Mutating a minibinder against a Thalassospira immunity protein

The target is the Immunity protein 63 domain-containing protein from Thalassospira.

Target sequence: MIPEYENILSSIKPPLADVGFCLIDNSDFLAEFETTDGWKIKFEGERYYRPLIEISITPPEEDDGYSVRILMECFWEVKGGKSTPPTAVNQANFINERLRGWISKKENYEIYYKKKNEVIGG

Starting binder: GIDFAAFTSPLGQRAVSLFKEVLSLLKSEEQRQHLRDRMRDLEKNGPKDPKKIEDFIMFLKRLKAHVQ

Folding the sequences together gives this model.
């Protein structure tokens, strides 16, 4: 990634590596991670709107990613705790600590799409 | 310019409204022109495609939060 995004990328590598995500591609505005069992993470920057970021996770054998920021909102809404600000580091820590168990459950996809629709509509 | 009439669905009209709002918040002409270019690409390639419109709305919301 470009230097501005490379600093952010360096901060998320350790928590992602801890749960098996290896960096497999690193271009100017995109970094991709993958586990041996086929989970994928994209870290996307913006050329014209720096330092805007998007982090998405794709379960094995799925084509579309899930916004980690929305997944965090869904998780904390269900659990009743306080959501952390969606910084890149906080998203990576959420992936490390919570996310895989949560998005492996079919009922949680309905909660995700409901929340996504609320964000889009409102 | 952009033909906003091409966005006939309620979802498409939300994208138009949010686009105009975010465009007014951007201070760089380069950023404003790039946003117009993205909106024009959506108009040409999927003005009735709910997935493409949703993706653009999500981007606009992230951008709005960033510039406020």
């Amino acid at each position: 990634m470009i230097p501005e995004y490379e600093n952010i990328l360096s901060s998320i590598k350790p928590p992602l590596a801890d749960v098996g995500f290896c960096l497999i591609d690193n271009s100017d505005f995109l970094a991709e991670f993958e586990t041996t069992d086929g989970w994928k993470i994209k870290f996307e920057g913006e050329r014209y709107y720096r330092p805007l970021i998007e982090i998405s996770i794709t379960p094995p054998e799925e084509d579309d990613g899930y916004s980690v920021r929305i997944l965090m909102e869904c998780f904390w809404e269900v659990k009743g705790g306080k959501s952390t600000p969606p910084t890149a580091v906080n998203q990576a820590n959420f992936i490390n600590e919570r996310l895989r168990g949560w998005i492996s459950k079919k009922e949680n996809y309905e909660i995700y799409y409901k929340k996504k629709n609320e964000v889009i509509g409102g | 310019g952009i033909d906003f009439a091409a966005f006939t669905s309620p979802l498409g009209q939300r994208a138009v409204s949010l686009f105009k709002e975010v465009l007014s918040l951007l201070k760089s002409e380069e950023q404003r022109q790039h946003l117009r270019d993205r909106m024009r690409d959506l108009e040409k390639n999927g003005p009735k495609d709910p997935k493409k419109i949703e993706d653009f709305i999500m981007f606009l919301k992230r951008l709005k939060a960033h510039v406020q």

Every structure and every shift in binding described here comes from computation, and none has been measured.

1. Does Ala5→Ser, in a binder loop with no lasting target contact, make the association less stable? No, predicted stability is about the same. Serine also stays clear of the target, so its hydroxyl presumably has little to contribute. The starting design remains the parent, the best design so far.

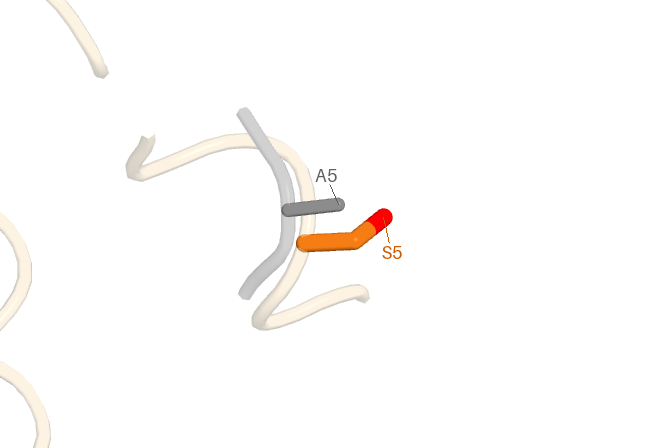
Ala5→Ser, with the old side chain gray and the new one orange; target residues, blue in close-ups, are too distant to appear here. In every panel, a dashed line is a polar contact in that particular model; the discussion ignores those that don't recur across predictions.

2. The binder's Leu26 and Phe59 rest against target Tyr49, Phe59 also meets target Glu46, and Arg62 forms a salt bridge with target Glu54. Is a variant with Leu26→Ile, Phe59→Val and Arg62→Tyr likely to gain or lose affinity? It is predicted to lose a great deal. No reliable bound structure emerges, so smaller packing surfaces and the missing charge are only possible causes.

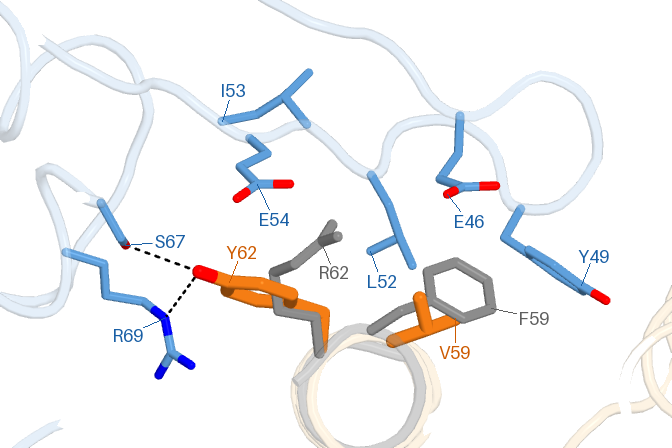
Arg62→Tyr and Phe59→Val, with target Glu46, Tyr49, Glu54 and Arg69.

3. Binder Arg14 grazes target Ile120 and Gly121, while binder Glu21 and Asp41 lie off the interface. Can you tell me if Arg14→Lys, Glu21→Lys and Asp41→Ser compromise binding? No, modelled binding is intact and about level. Lys14 hydrogen-bonds to the backbone of target Gly121, and binder Arg62 now meets target Leu52, but these contacts bring no net gain. The parent stays.

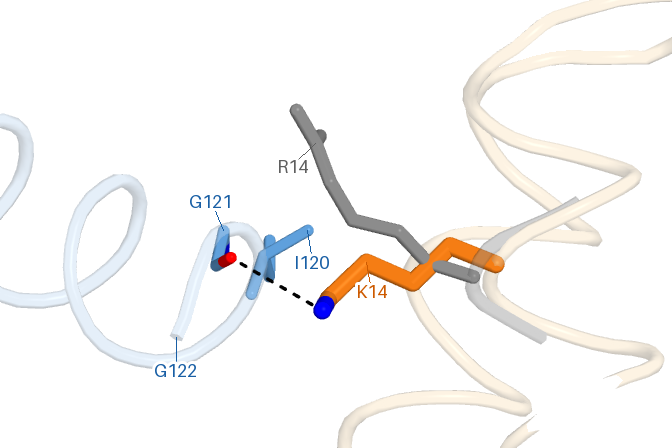
Arg14→Lys beside target Ile120, Gly121 and Gly122.

4. His66, in the binder's third helix, lies against target Pro51 and Leu52. Does His66→Gln make the association less stable? No, the computed association becomes more stable. Glutamine still touches Leu52 and hydrogen-bonds to the backbone of target Tyr49, Arg50 and Leu52. An amide can both donate and accept hydrogen bonds, which probably suits this loop well enough to outweigh a lost salt bridge between binder Lys51 and target Asp64. This variant becomes the parent.

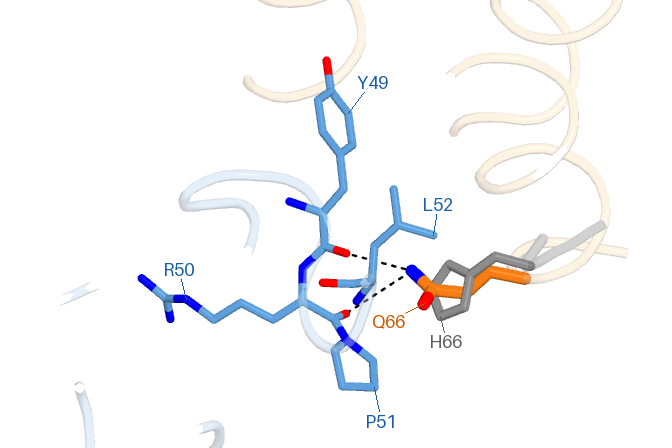
His66→Gln with target Tyr49, Arg50, Pro51 and Leu52.

5. Binder Glu30 leans on target Tyr48, and binder Glu54 on target Ile120. Should Glu30→Gln with Glu54→Arg gain or lose affinity? A large loss is predicted. Both contacts survive and Arg54 hydrogen-bonds to target Asn117, though binder Leu26 leaves target Tyr49. A positive charge near target Lys116 may be unfavorable, but the two mutations are not tested apart.

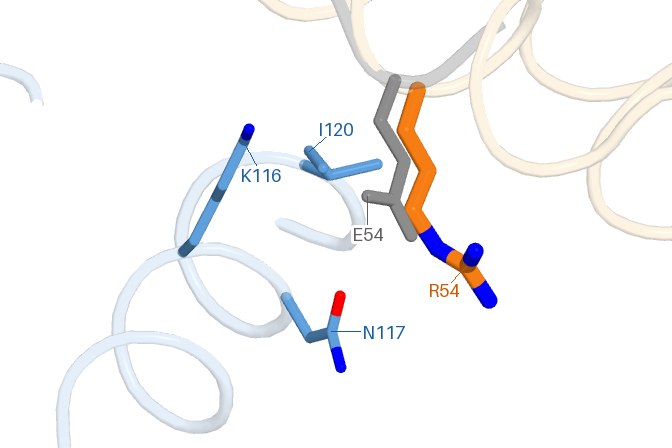
Glu54→Arg with target Lys116, Asn117 and Ile120.

6. In this parent, Arg14 touches target Ile120 and Gly121, hydrogen-bonding to the Ile120 backbone; His34 sits against target Tyr48 and Tyr49; and Arg36 has no steady partner. Do Arg14→Lys, His34→Val and Arg36→Ile compromise binding? They don't; they strengthen predicted binding, and all three are carried forward. Lys14 bonds to the Gly121 backbone instead, Val34 keeps both tyrosines, and binder Arg38 gains contact with Tyr49. Since Arg14→Lys appeared earlier in a neutral variant, better packing around the tyrosines is a plausible but unproven explanation.

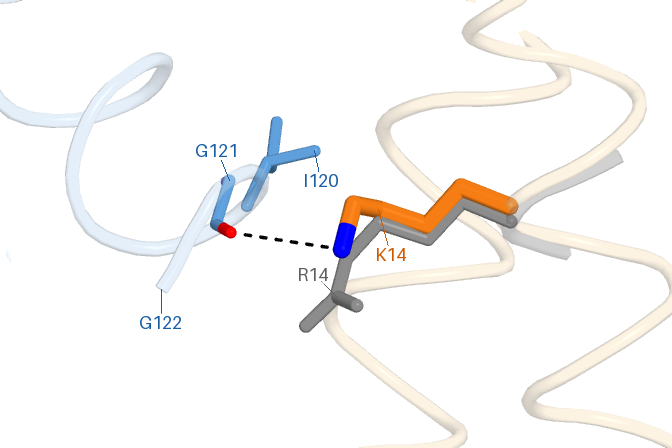
Arg14→Lys near target Ile120, Gly121 and Gly122.

7. Gln31, in the binder's second helix, hydrogen-bonds to target Tyr49 and the Tyr48 backbone. Binder Lys14 holds target Gly121 and, like binder Ile57, touches target Ile120. Do Lys14→Trp, Gln31→Leu and Ile57→Tyr destabilize the association? Yes, it is predicted to be far less stable, with no dependable pose. Leucine's inability to form side-chain hydrogen bonds may matter, as may crowding by two large rings.

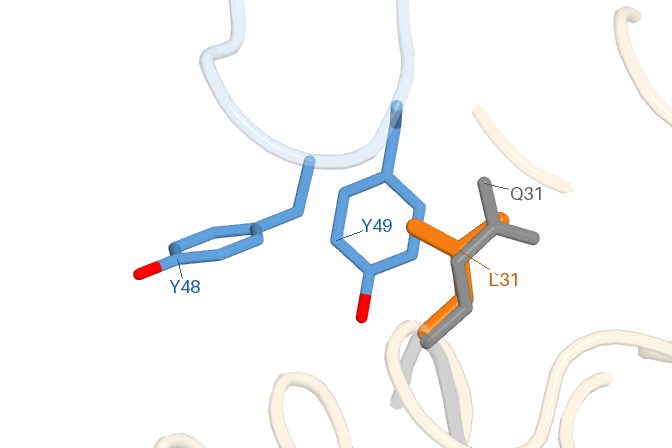
Gln31→Leu, overlaid on the parent's pose, with target Tyr48 and Tyr49.

8. Take the same binder Lys14, at target Gly121, and Gln31, at the target's two tyrosines. Is affinity likely to rise or fall with Lys14→Tyr and Gln31→Trp? It is expected to fall sharply. The binder cannot be placed with confidence, so we can only suspect that a bulky aromatic fits poorly at one or both sites.

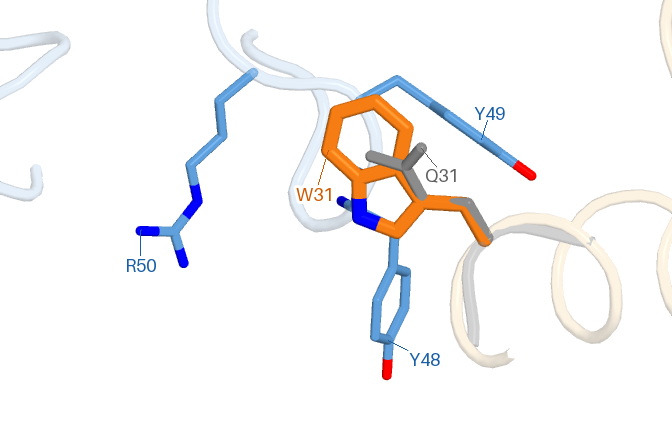
Gln31→Trp, overlaid on the parent's pose, with target Tyr48, Tyr49 and Arg50.

9. Binder Asp41 has no regular target contact, and binder Asp55 only brushes target Lys116. Would you say Asp41→Ser and Asp55→Asn compromise binding? They don't; computed binding strengthens, and this variant becomes the parent. Ser41 remains off the interface and Asn55 still only brushes Lys116. Two negative charges are gone, but the contacts do not explain the gain.

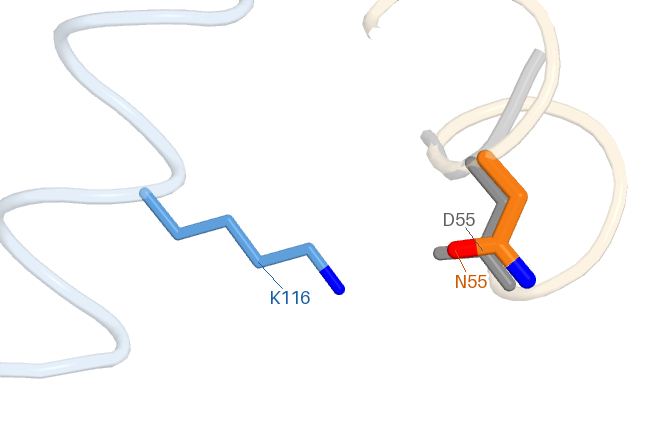
Asp55→Asn beside target Lys116.

10. Binder Glu30 rests on target Tyr48, while binder Gln66 bonds to the target's loop backbone. Do Glu30→Val and Gln66→Tyr make the association less stable? Yes, modelled stability drops. Val30 still meets Tyr48, and Tyr66 lies against target Pro51 and Leu52 without glutamine's hydrogen bonds. Their loss probably hurts, although either mutation could contribute.

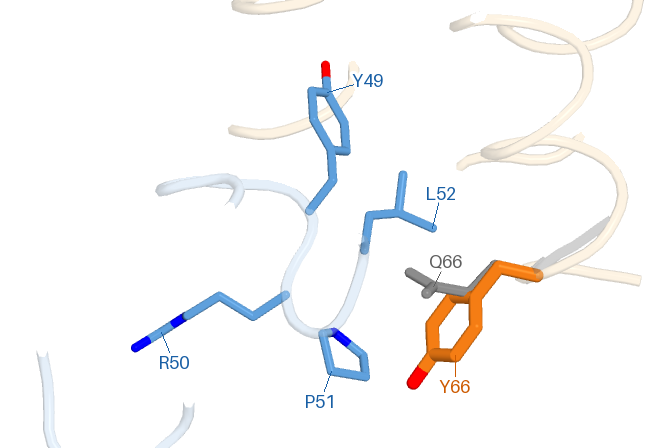
Gln66→Tyr with target Tyr49, Arg50, Pro51 and Leu52.

11. Does Glu30→Val alone, at that second-helix contact with target Tyr48, gain or lose affinity? The prediction is a loss. Valine keeps the contact, and binder Arg62 even gains a hydrogen bond to the backbone of target Ile53, so the contacts give no clear reason. Perhaps valine, which branches close to the backbone, supports this part of the helix less well.

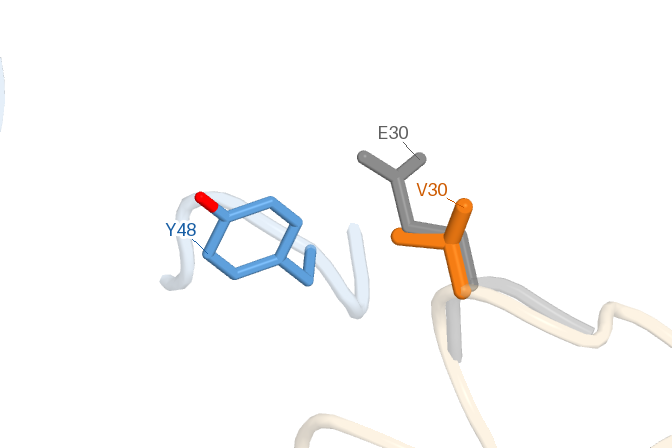
Glu30→Val beside target Tyr48.

12. Arg38, in the binder's second helix, forms a salt bridge with target Glu46 and presses against target Tyr49. Does Arg38→Lys compromise binding? Yes, predicted binding is weaker. Lysine loses the bridge and only skims Tyr49, and a bridge from binder Glu54 to target Lys116 also disappears. Positive charge alone seems insufficient; arginine's longer reach and flat tip probably let it serve both partners.

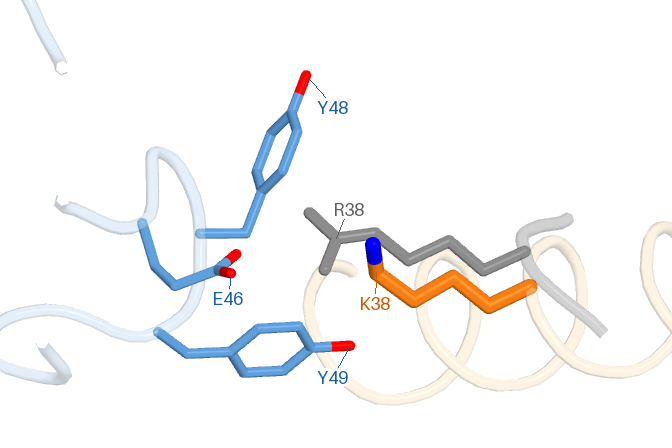
Arg38→Lys with target Glu46, Tyr48 and Tyr49.

13. Return to binder Gln31, hydrogen-bonded to target Tyr48 and Tyr49. Does Gln31→Trp by itself destabilize the complex? Yes, computed stability falls steeply. Tryptophan keeps the Tyr49 contacts but loses the bond to the Tyr48 backbone, and binder Leu26, Glu30 and Gln66 each lose a contact with these tyrosines. The large ring appears to push its neighbors away from the loop.

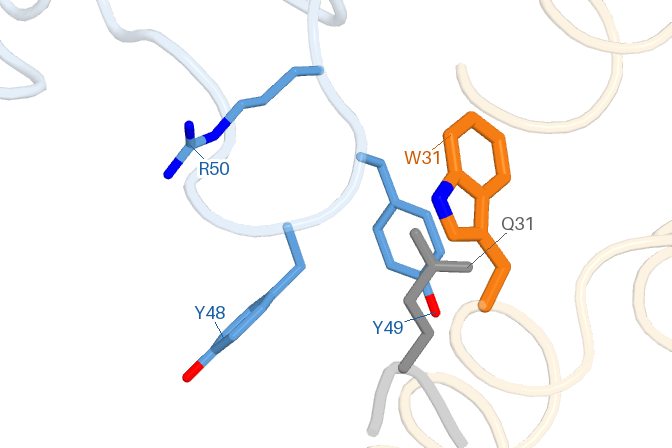
Gln31→Trp with target Tyr48, Tyr49 and Arg50.

14. Binder Gln66 bonds to the backbone of target Tyr49, Arg50 and Leu52. Is the reversal Gln66→His likely to gain or lose affinity in the present parent? It is expected to lose affinity. Histidine settles back against target Pro51 and Leu52 without those bonds, supporting the idea that this site rewards hydrogen bonding over ring packing.

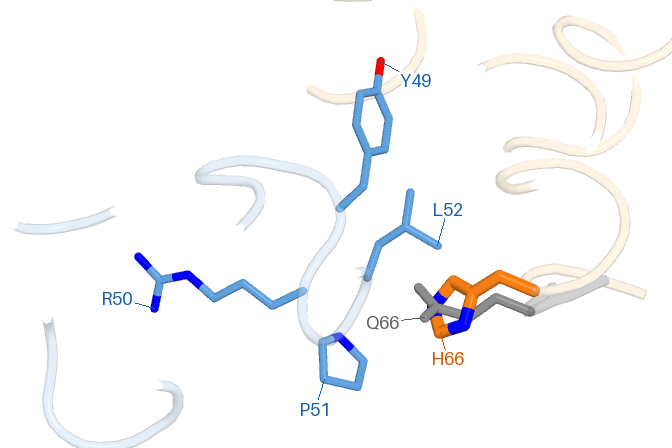
Gln66→His with target Tyr49, Arg50, Pro51 and Leu52.

15. Binder Leu26 touches target Tyr49, Leu63 touches target Tyr49 and Leu52, and Gln66 bonds to the same loop. Can you tell me if Leu26→Met, Leu63→Val and Gln66→Trp compromise binding? Yes, modelled binding is severely compromised, leaving no trustworthy pose. Disturbing three contacts with one loop may be too much, though no single mutation can be blamed.

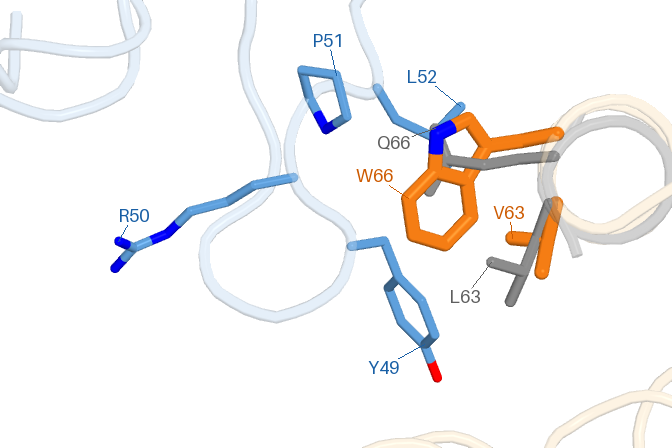
Gln66→Trp and Leu63→Val with target Tyr49 through Leu52.

16. Does Arg38→Ile, replacing the binder's link to target Glu46 and Tyr49, make the association less stable? Yes, it is predicted to be much less stable. Isoleucine makes no lasting target contact, and binder Glu54 again loses target Lys116, although binder Arg62 gains a bond to the target's Ile53 backbone. Lacking both reach and charge probably explains why isoleucine fares worse than lysine.

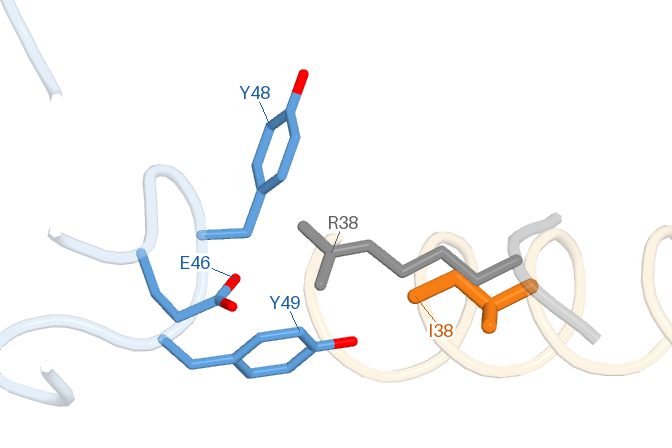
Arg38→Ile with target Glu46, Tyr48 and Tyr49.

17. In the binder's third helix, Glu54 pairs with target Lys116 and touches target Ile120, while Leu63 spans target Tyr49 and Leu52. Should Glu54→His with Leu63→Val raise or lower affinity? Computed affinity is far lower. His54 only grazes the target, Val63 and binder Phe59 lose Leu52, and binder Gln66 loses its bond to Tyr49. The missing charge and the shorter side chain may both contribute.

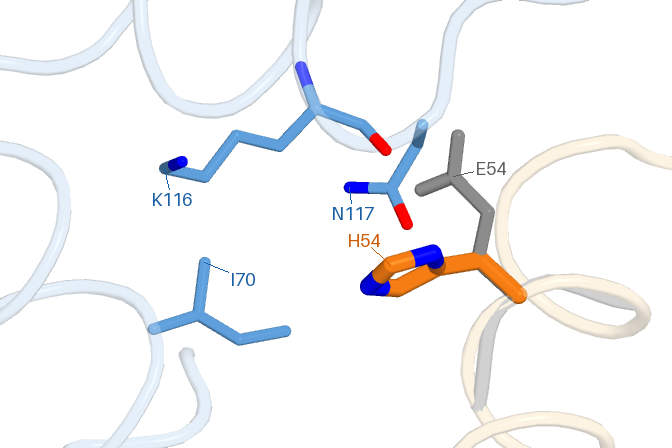
Glu54→His, with the parent overlaid on the variant's pose, near target Ile70, Lys116 and Asn117.

18. Binder Arg38 pairs with target Glu46, Phe59 rests on target Tyr49 and Leu52, and Lys61 bonds to the backbone of target Val119 and Gly122. Do Arg38→Trp, Phe59→Leu and Lys61→Tyr compromise binding? Yes, predicted binding suffers greatly, and no convincing pose is found. Replacing Arg38 is a likely cause, given its single mutations, but the other two may add to the loss.

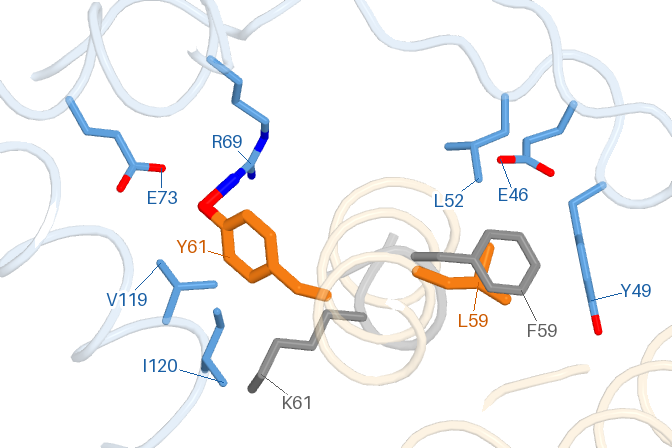
Lys61→Tyr and Phe59→Leu with target Tyr49, Leu52, Val119 and Ile120.

19. Binder Gln31 and Gln66 hydrogen-bond to the target loop running from Tyr48 to Leu52, and binder Leu63 nestles against it. Do Gln31→Thr, Leu63→Ile and Gln66→Glu make the association less stable? Yes, the modelled association is far less stable, and its geometry is uncertain. Threonine may be too short, isoleucine differently shaped, and charged glutamate unable to donate the hydrogen bonds that glutamine does; their effects cannot be separated.

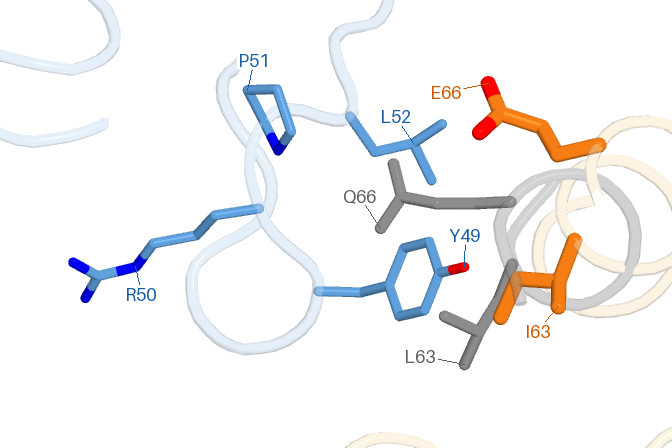
Gln66→Glu and Leu63→Ile with target Tyr49 through Leu52.

The best design overall is variant 9, predicted to bind far better than the start. It carries Arg14→Lys, His34→Val, Arg36→Ile, Asp41→Ser, Asp55→Asn and His66→Gln.

Final binder: GIDFAAFTSPLGQKAVSLFKEVLSLLKSEEQRQVLIDRMRSLEKNGPKDPKKIENFIMFLKRLKAQVQ

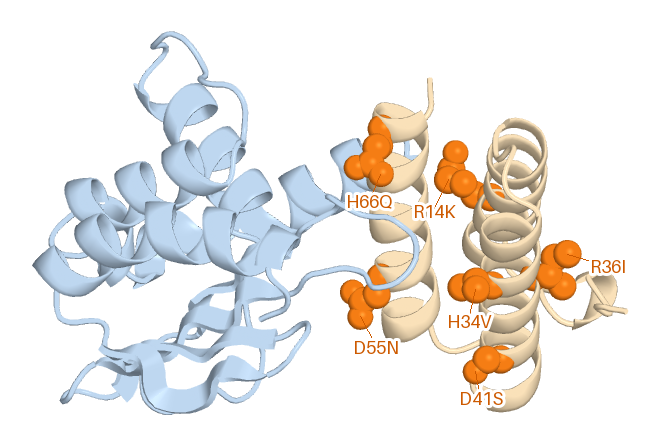
The final complex, with the target pale blue, the binder pale orange and the side chains that differ from the start as orange spheres.

So what does this target want from a binder? Around its loop from Tyr48 to Leu52, the predictions favor glutamines at binder positions 31 and 66 to hydrogen-bond to the backbone, and arginine at 38 to reach target Glu46 and Tyr49. Single mutations support each of these, and also favor glutamate over valine at 30. Binder Leu26, Val34, Phe59 and Leu63 supply nonpolar packing around Tyr49, though their individual worth is untested.

Near the target's C-terminus, the favored design places nonpolar Ile57 and Met58 against target Ile120, Lys14 and Lys61 by the target's backbone, and Glu54 opposite target Lys116. Binder Lys51 and Arg62 add salt bridges to target Asp64 and Glu54, respectively. These roles rest on modelled contacts and, at most, combined mutations.

The predictions argue against aromatic rings at binder positions 31 and 66 and shorter side chains at 38, even a positively charged one. More tentatively, they discourage replacing the binder's Leu63 with valine or isoleucine, or removing its negative charge at 54.